# Designing an antibody Fv against a transmembrane protein 256 homolog

The target is a transmembrane protein 256 homolog from Magnoliopsida.

Target sequence: MDPRLWHKVAALSALGLGSYGAHGFKPKNPSYKEVWHTASLYHLVHTAALLAAPITSRPNIFGGLLTTGIVTFSGTCYAVAYLEDRTYSRLAPIGGFAFIGAWASLLF

Starting Fv, with each chain numbered sequentially: VH: QVQLQESGPGLVKPSQTLSLTCSFSGFSVSTIYPDIGWIRQPSGKGLEWLAHIDFLGLLLYNPSLKSRLTISKDTSKNQVSLKITSVTAADTAVYFCARDGPFGIPGADWGQGTLVTVSS VL: DIQMTQSTSSLSASVGDRVTITCRASQDIGDYLSWYQQKPGKAVKLLIYYASNLQSGVPSRFSGSGSGTDYTLTISSLQQEDFATYFCLQHGSNSDTFGQGTKLEIK

Structure prediction before any mutation:
């Protein structure tokens, strides 16, 4: 997979979903909007971190774990917010551990 | 070990607002992003779930009481608060706060409870 | 809202007995069910989470089973310290619901 293409897809999806959260997402329980915003924040921050993957000691591990974290954590939180069903939130810690693993891989 | 402690006014007059605070310590991740629920128990009766606030900022309320309940957090003080407006004698109970465990395990740790009496 | 029914409000048993306490949901709760123990003067204690998982520090004589709408808590050999009130909780929706409780007393 071309790393440059993947970064573009990640960045565009983060901006699009962030814009939707700010302008289009109108949940019945307004606090799901905060869940969406958290998902968008982690999505965008770790997409920016993904730009650094080529200069890390293990670019495939760092980039792969960041990608797993984005899909699992932010994806779960987006789903929880959109469906307004908190039971899916139990999957979010898996993505959080993937993020932690990515940053920890920089130690080796 | 997680430590949870409820504090409240003890006695509240009818029609006033009841304010409760849950203070928590002994876990660094939970002190930043608390998953806290409130539960009450009238004397000699069962447990009644009131409200929950999670790490993501999601607020959930007991539907029969929702119009009277507000849950909020102050991460700088490691506190979660519950307000109940327009109280009556029916709101007399022991009030508990409880912390969720990992992966959404509800009520992994509970406080000892604080008695609130609504009386003239 | 999901209603939870513990049809037995009190139960008498002797030390060493096998005890079961039941909890029924008004609809399928997808194993989003927990069991709690309450003793006077003590903090409420989580026993079982996600229907069948034993919480850390809880004796192995406690077990949970069931699925869908019908759930049970089992104490395989009742001990003196197990006399308490037991509550189930569903958390499979955007609001939680306790059962009314089952008080376990010495026969």
């Amino acid at each position: 997979m071309d790393p440059r293409l993947w970064h573009k897809v990640a960045a565009l999806s983060a901006l699009g979903l962030g814009s939707y959260g700010a302008h289009g997402f109108k949940p019945k329980n307004p606090s799901y909007k905060e869940v969406w915003h958290t998902a968008s924040l982690y999505h965008l921050v770790h997409t920016a971190a993904l730009l650094a993957a080529p200069i890390t000691s293990r670019p495939n591990i760092f980039g792969g774990l960041l990608t797993t974290g984005i899909v699992t954590f932010s994806g779960t939180c987006y789903a929880v917010a959109y469906l307004e069903d908190r039971t899916y939130s139990r999957l979010a810690p898996i993505g959080g551990f993937a993020f932690i693993g990515a940053w920890a891989s920089l130690l080796f | 070990q997680v430590q949870l402690q409820e504090s409240g006014p003890g006695l509240v007059k009818p029609s006033q607002t009841l304010s409760l605070t849950c203070s928590f310590s002994g876990f660094s991740v939970s002190t930043i992003y608390p998953d806290i629920g409130w539960i009450r128990q009238p004397s000699g009766k069962g447990l009644e779930w009131l409200a929950h606030i999670d790490f993501l900022g999601l607020l959930l309320y007991n539907p029969s009481l929702k119009s009277r309940l507000t849950i909020s957090k102050d991460t700088s003080k490691n506190q979660v608060s519950l307000k109940i407006t327009s109280v009556t004698a029916a709101d007399t109970a022991v009030y508990f706060c409880a912390r969720d465990g990992p992966f959404g395990i509800p009520g992994a740790d509970w406080g000892q409870g604080t008695l609130v009496t609504v009386s003239s | 809202d999901i209603q939870m029914t513990q049809s037995t409000s009190s139960l008498s048993a002797s030390v060493g007995d096998r005890v079961t306490i039941t909890c029924r949901a008004s609809q399928d709760i997808g194993d989003y069910l927990s069991w709690y123990q309450q003793k006077p003067g003590k903090a409420v204690k989580l026993l079982i989470y996600y229907a069948s998982n034993l919480q850390s520090g809880v004796p192995s004589r406690f077990s949970g089973s069931g699925s869908g709408t019908d759930y049970t808590l089992t104490i395989s050999s009742l001990q003196q310290e197990d006399f308490a009130t037991y509550f189930c909780l569903q958390h499979g929706s955007n609001s939680d619901t306790f059962g009314q409780g089952t008080k376990l007393e010495i026969k």

None of these binders has been made or tested, and every structure and binding effect is a prediction.

## Light CDR3 and heavy CDR2

What does N94H in light CDR3 do to the starting design?

Result: Predicted affinity is much lower. In the parent, meaning the best design so far, light Asn94 hydrogen-bonds to target Tyr32 and to the backbone of target Glu84 and Arg86. With histidine, the complex cannot be modelled reliably. A bulkier ring may be unable to reproduce the bonds of the small amide, and the starting design remains the parent.

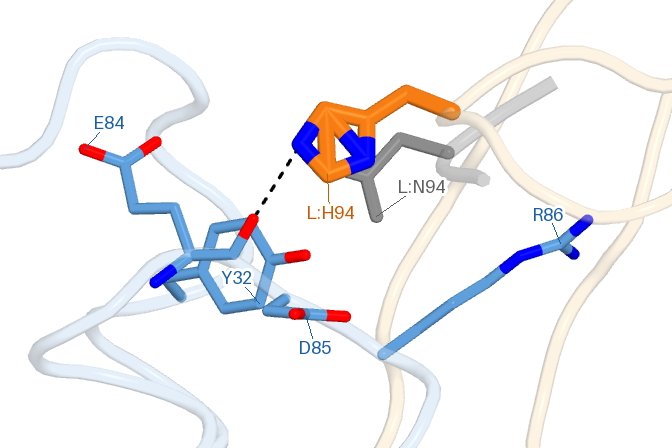
Light N94H near target Tyr32, Glu84, Asp85 and Arg86, with the old side chain gray, the new one orange and target residues blue. Here and below, any dashes link polar atoms that lie close in one sampled model; the text follows the consensus of the predictions, so the two can differ.

How does L59I in heavy CDR2 fare?

Result: Predicted affinity is about the same, and the swap is not kept. Like leucine, isoleucine rests against target Ser31, and its backbone hydrogen-bonds to target Asn29 and Ser31. In this parent, moving the side chain's branch leaves those contacts intact.

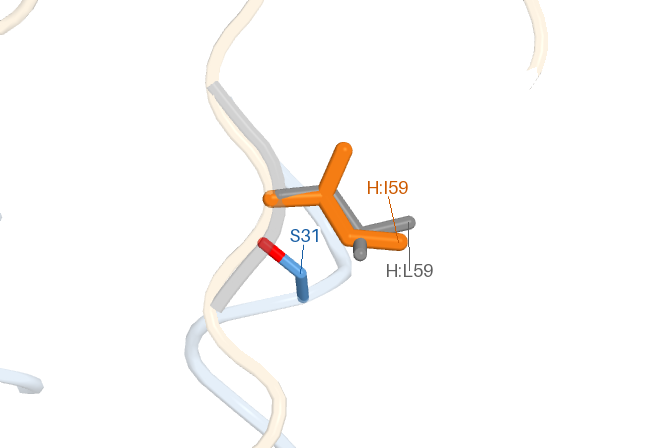
Heavy L59I beside target Ser31.

What about L60V, one position along the same loop?

Result: The predicted effect is negative, so the parent stands. Heavy Leu60 lies against target Arg86, whose long side chain offers a nonpolar stretch below its charged tip. Valine is one carbon shorter and may not reach it, though this candidate's pose is too uncertain to tell.

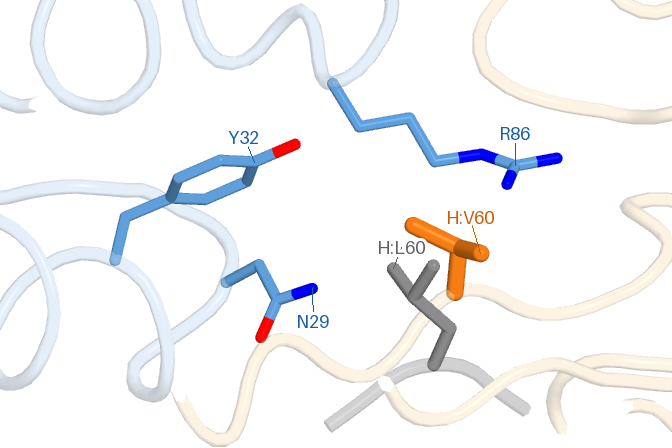
Heavy L60V with target Asn29, Tyr32 and Arg86.

What happens with G57L/L58F, both in heavy CDR2?

Result: Predicted affinity is far lower, and both swaps are dropped. In the parent, heavy Gly57 only grazes target Ser31 and Glu34, while heavy Leu58 sits against target Ser31 and Tyr32. The candidate has no dependable pose. Enlarging two neighbors could crowd this target helix, but their separate effects cannot be read here.

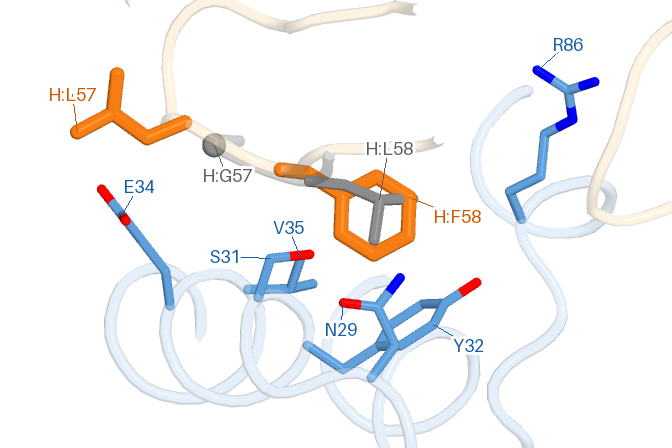
Heavy G57L/L58F laid onto the parent's pose, with target Asn29, Ser31, Tyr32, Glu34, Val35 and Arg86.

Does D96L in light CDR3 make a difference?

Result: The predicted effect is neutral, and aspartate stays. Light Asp96 forms a salt bridge with target Arg86, which leucine merely brushes. The backbone hydrogen bond from light Ser93 to that arginine also goes. The salt bridge may be worth little overall, since charged groups must give up water to pair.

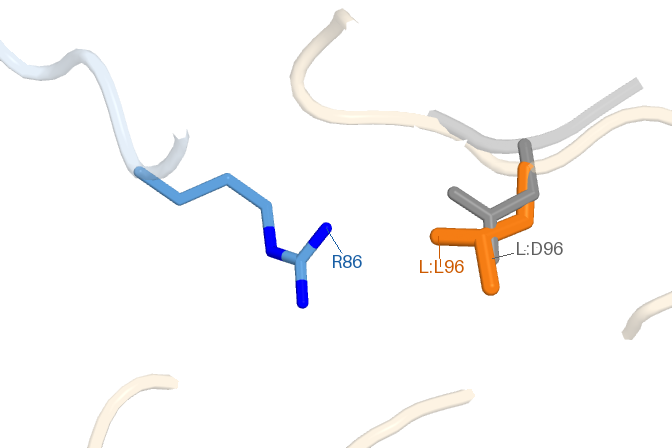
Light D96L beside target Arg86.

## Heavy CDR3 and the light-chain loops

How does the design respond to P102L in heavy CDR3?

Result: Predicted affinity is higher, and this candidate becomes the parent. Heavy Pro102 has no consistent contact with the target, whereas leucine reaches target Pro93 and Phe97. Covering these nonpolar residues probably helps, extending the patch where heavy Phe103 already meets target Pro93. Removing proline may also let the loop adjust.

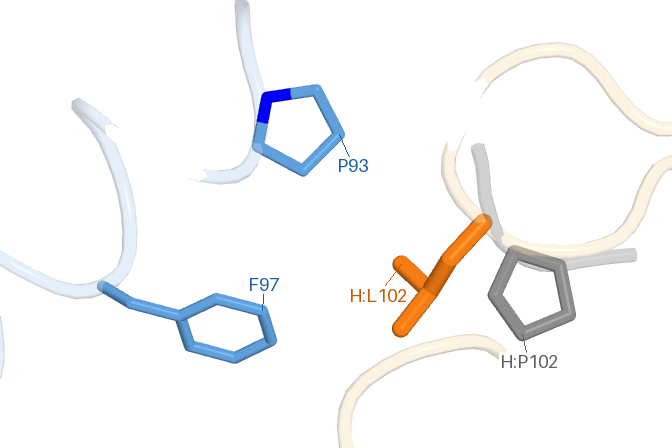
Heavy P102L with target Pro93 and Phe97.

What comes of Y50D in light CDR2?

Result: The predicted effect is negative, and tyrosine is retained. Light Tyr50 lies against target Arg90, and aspartate trades that packing for a salt bridge. Although the charges match, the broad aromatic ring seems to suit this arginine better than a small acid does.

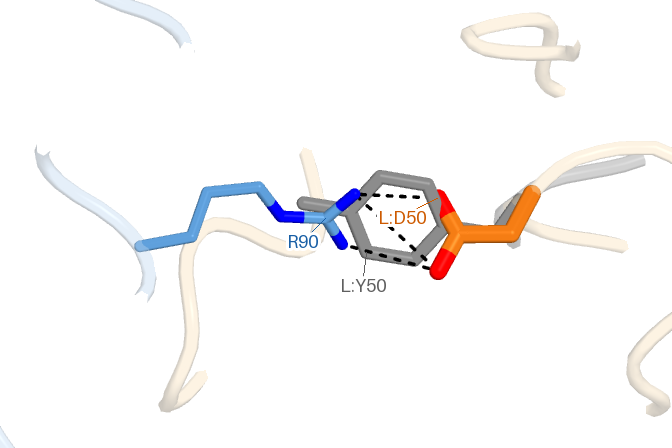
Light Y50D beside target Arg90.

Where does S93P in light CDR3 leave the design?

Result: Predicted affinity is higher, making this the new parent. Light Ser93 offers a backbone hydrogen bond to target Arg86. Proline bonds to that residue backbone to backbone and also packs against target Asp85.

The rest of the loop changes too. Light His91 now rests on target Arg86, and the backbones of light Gly92 and Ser95 hydrogen-bond to it, although light Asn94 loses its bond to the arginine's backbone. Proline's rigid ring plausibly holds the loop in a shape that fits around this residue.

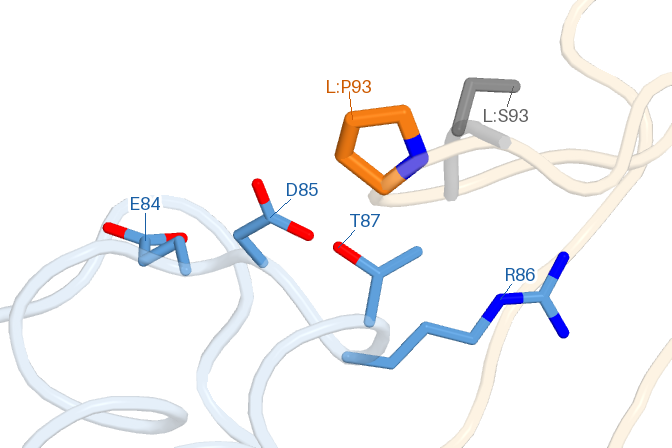
Light S93P with target Glu84, Asp85, Arg86 and Thr87.

## Heavy CDR2 and light CDR3 around target Arg86

What if L56V in heavy CDR2 is paired with G92W in light CDR3?

Result: Predicted affinity is much lower, and neither swap is kept. Heavy Val56 preserves leucine's contacts with target Val35, Thr38 and Cys77, adding one with target Phe73 and a backbone hydrogen bond to Thr38. Light Trp92, however, loses glycine's backbone bond to target Arg86 and hardly meets the target. Light His91 and Pro93 also lose their hold on that arginine. The contacts suggest that tryptophan disrupts the loop, but neither swap is tried alone.

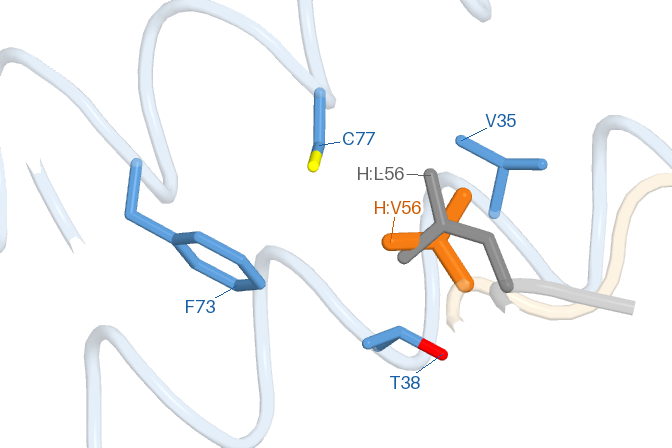
Heavy L56V with target Val35, Thr38, Phe73 and Cys77.

How does H52Y/L60M in heavy CDR2 compare with the parent?

Result: The predicted effect is negative, so the pair is discarded. Heavy Tyr52 skims target Arg86 as histidine does, and heavy Met60 packs against it as leucine does. Across the interface, light Pro93 gains contact with target Thr87, but light Asn94 loses its bonds to target Tyr32 and the Glu84 backbone. That loss may be the cost, though it cannot be assigned to either swap.

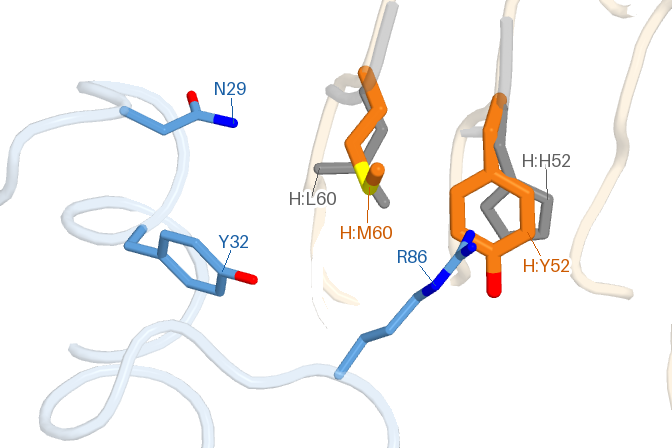
Heavy H52Y/L60M with target Asn29, Tyr32 and Arg86.

What does heavy L59I do in the current parent?

Result: This time predicted affinity is lower, and leucine stays. Isoleucine keeps the backbone bonds to target Asn29 and Ser31 but no longer packs against Ser31. Light Asn94 again loses its bonds to target Tyr32 and Glu84. The same swap is neutral in the starting design, so the intervening changes may have left the interface less tolerant of a branch close to this backbone.

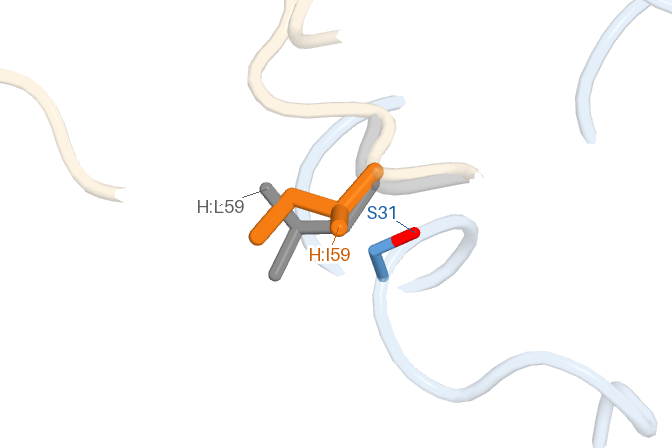
Heavy L59I in the updated parent, beside target Ser31.

Does F55Y in heavy CDR2 change anything?

Result: Predicted affinity is essentially unchanged, and the parent stands. Both rings pack against target Phe73. The added hydroxyl makes no new hydrogen bond to the target, so the shared aromatic ring is probably what counts.

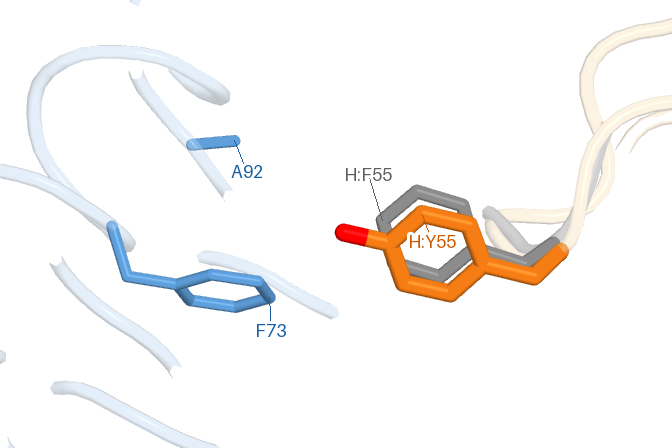
Heavy F55Y with target Phe73 and Ala92.

What follows from G57N in heavy CDR2 together with H91R in light CDR3?

Result: The predicted effect is positive, and both swaps enter the parent. Heavy Asn57, like glycine, only grazes target Ser31 and Glu34. Light Arg91 packs against target Arg86 as histidine does, while bringing two positive charges close together. Heavy Leu58 gains contacts with target Val35 and Arg86, and heavy Phe103 loses one with target Ile94.

Arginines can stack, and light Asp96 may offset the repulsion. The fuller packing of heavy Leu58 could explain the gain, but neither swap can take the credit alone.

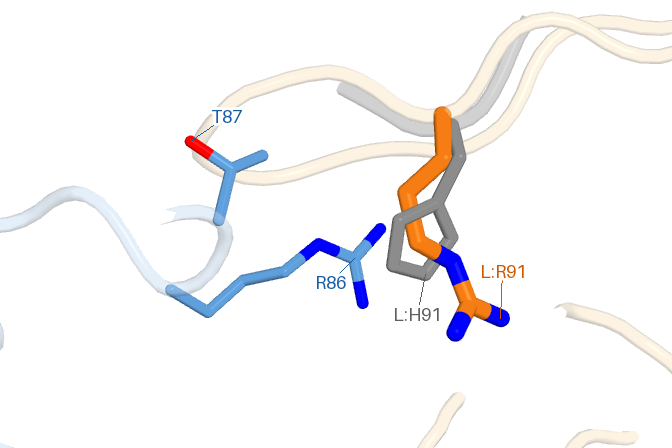
Light H91R with target Arg86 and Thr87.

How does L58F in heavy CDR2 fare on its own?

Result: Predicted affinity is far lower, and the swap is rejected. Heavy Leu58 now fits among target Ser31, Tyr32, Val35 and Arg86. Phenylalanine keeps the first three contacts but loses Arg86. Heavy Leu56 also loses target Val35, and heavy Leu59 loses both backbone bonds, to target Asn29 and Ser31. The ring seems too bulky and likely displaces the loop, which may also have contributed to the G57L/L58F outcome.

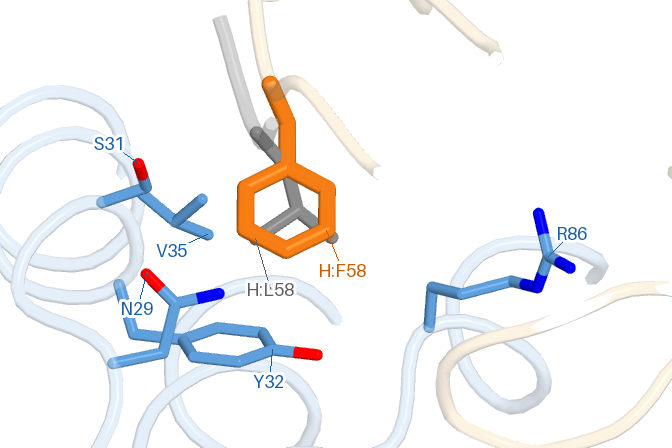
Heavy L58F with target Asn29, Ser31, Tyr32, Val35 and Arg86.

What is the effect of H52E in heavy CDR2?

Result: The predicted effect is negligible, so histidine remains. Heavy His52 makes only a glancing contact with target Arg86, whereas glutamate forms a salt bridge with it. As with light D96L, a charge pair with this arginine seems to count for little, perhaps because it already has many partners.

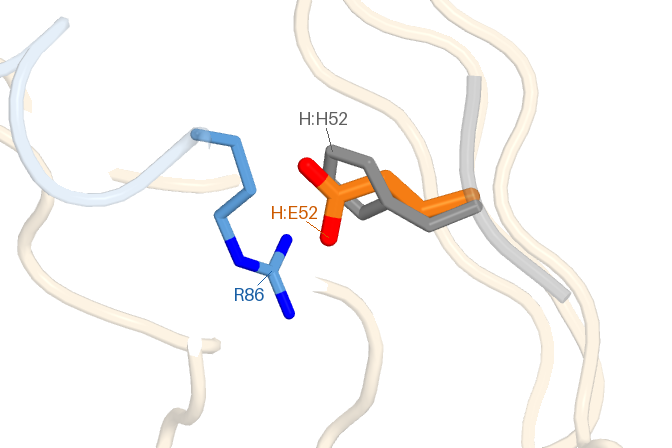
Heavy H52E beside target Arg86.

What about L58G in heavy CDR2?

Result: Predicted affinity is lower, and leucine is kept. Glycine leaves only faint contacts with target Ser31, Tyr32 and Val35, and none with Arg86. Light Asn94 loses its bonds to target Tyr32 and Glu84. Heavy Leu102 regains a contact with target Phe97 that has lapsed in the parent, but this does not appear to compensate. Taken with L58F, the outcome suggests a space sized for leucine.

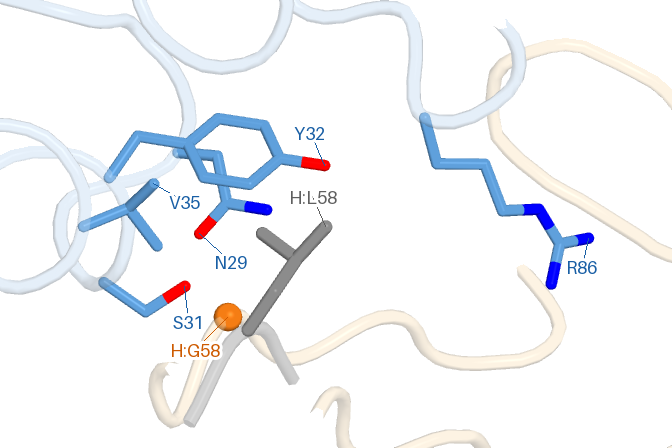
Heavy L58G with target Asn29, Ser31, Tyr32, Val35 and Arg86.

How does P93R in light CDR3 turn out?

Result: Predicted affinity holds about level, and proline stays. Arginine retains the packing against target Asp85 and the backbone bond with target Arg86. It adds a salt bridge to Asp85 and a hydrogen bond to the backbone of target Leu83. These additions may just balance the loss of proline's rigidity, so proline is not the only way to fill this position.

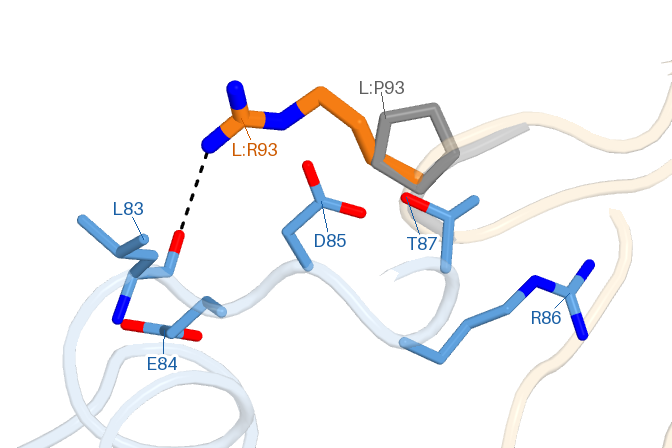
Light P93R with target Leu83, Glu84, Asp85, Arg86 and Thr87.

## What the target wants from a binder

The best design carries heavy G57N/P102L and light H91R/S93P. Its predicted affinity is much higher than the starting design's, and its interface is modelled with confidence.

Final sequence: VH: QVQLQESGPGLVKPSQTLSLTCSFSGFSVSTIYPDIGWIRQPSGKGLEWLAHIDFLNLLLYNPSLKSRLTISKDTSKNQVSLKITSVTAADTAVYFCARDGLFGIPGADWGQGTLVTVSS VL: DIQMTQSTSSLSASVGDRVTITCRASQDIGDYLSWYQQKPGKAVKLLIYYASNLQSGVPSRFSGSGSGTDYTLTISSLQQEDFATYFCLQRGPNSDTFGQGTKLEIK

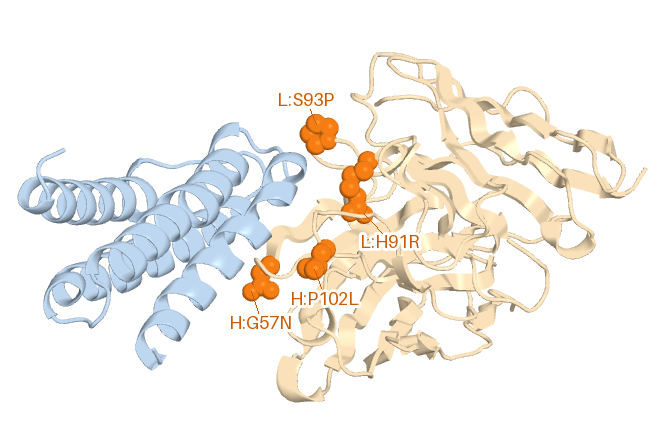
The whole final complex, with the target pale blue, the binder pale orange and side chains that differ from the start as orange spheres.

The predictions favor a light CDR3 shaped around target Arg86, with backbone hydrogen bonds from light Gly92, Pro93 and Ser95. Light position 93 suits proline or arginine, while position 92 is safest left as glycine. Light Asn94 is worth preserving, since several candidates with lower predicted affinity lose its bonds to target Tyr32 and Glu84. Light Arg91 and heavy Asn57 are supported only as a pair.

In heavy CDR2, the predictions favor closely fitted nonpolar side chains. These are phenylalanine or tyrosine at 55 against target Phe73, and leucines at 58, 59 and 60 around target Ser31, Tyr32, Val35 and Arg86. Heavy Leu56 covers target Val35, Thr38 and Cys77, though its need for leucine is not tested alone.

Near target Pro93, heavy Phe103 provides the packing. Leucine is favored over proline at heavy 102, even though its own contacts do not hold steady in later designs. Light Tyr32 and Tyr50 supply aromatic cover for target Arg90.

The predictions argue against enlarging or removing the heavy Leu58 side chain, shortening heavy Leu60, putting histidine at light 94, or trading light Tyr50 for aspartate. None of the added salt bridges raises predicted affinity, so fit and backbone hydrogen bonding look like better guides to this surface than charge matching.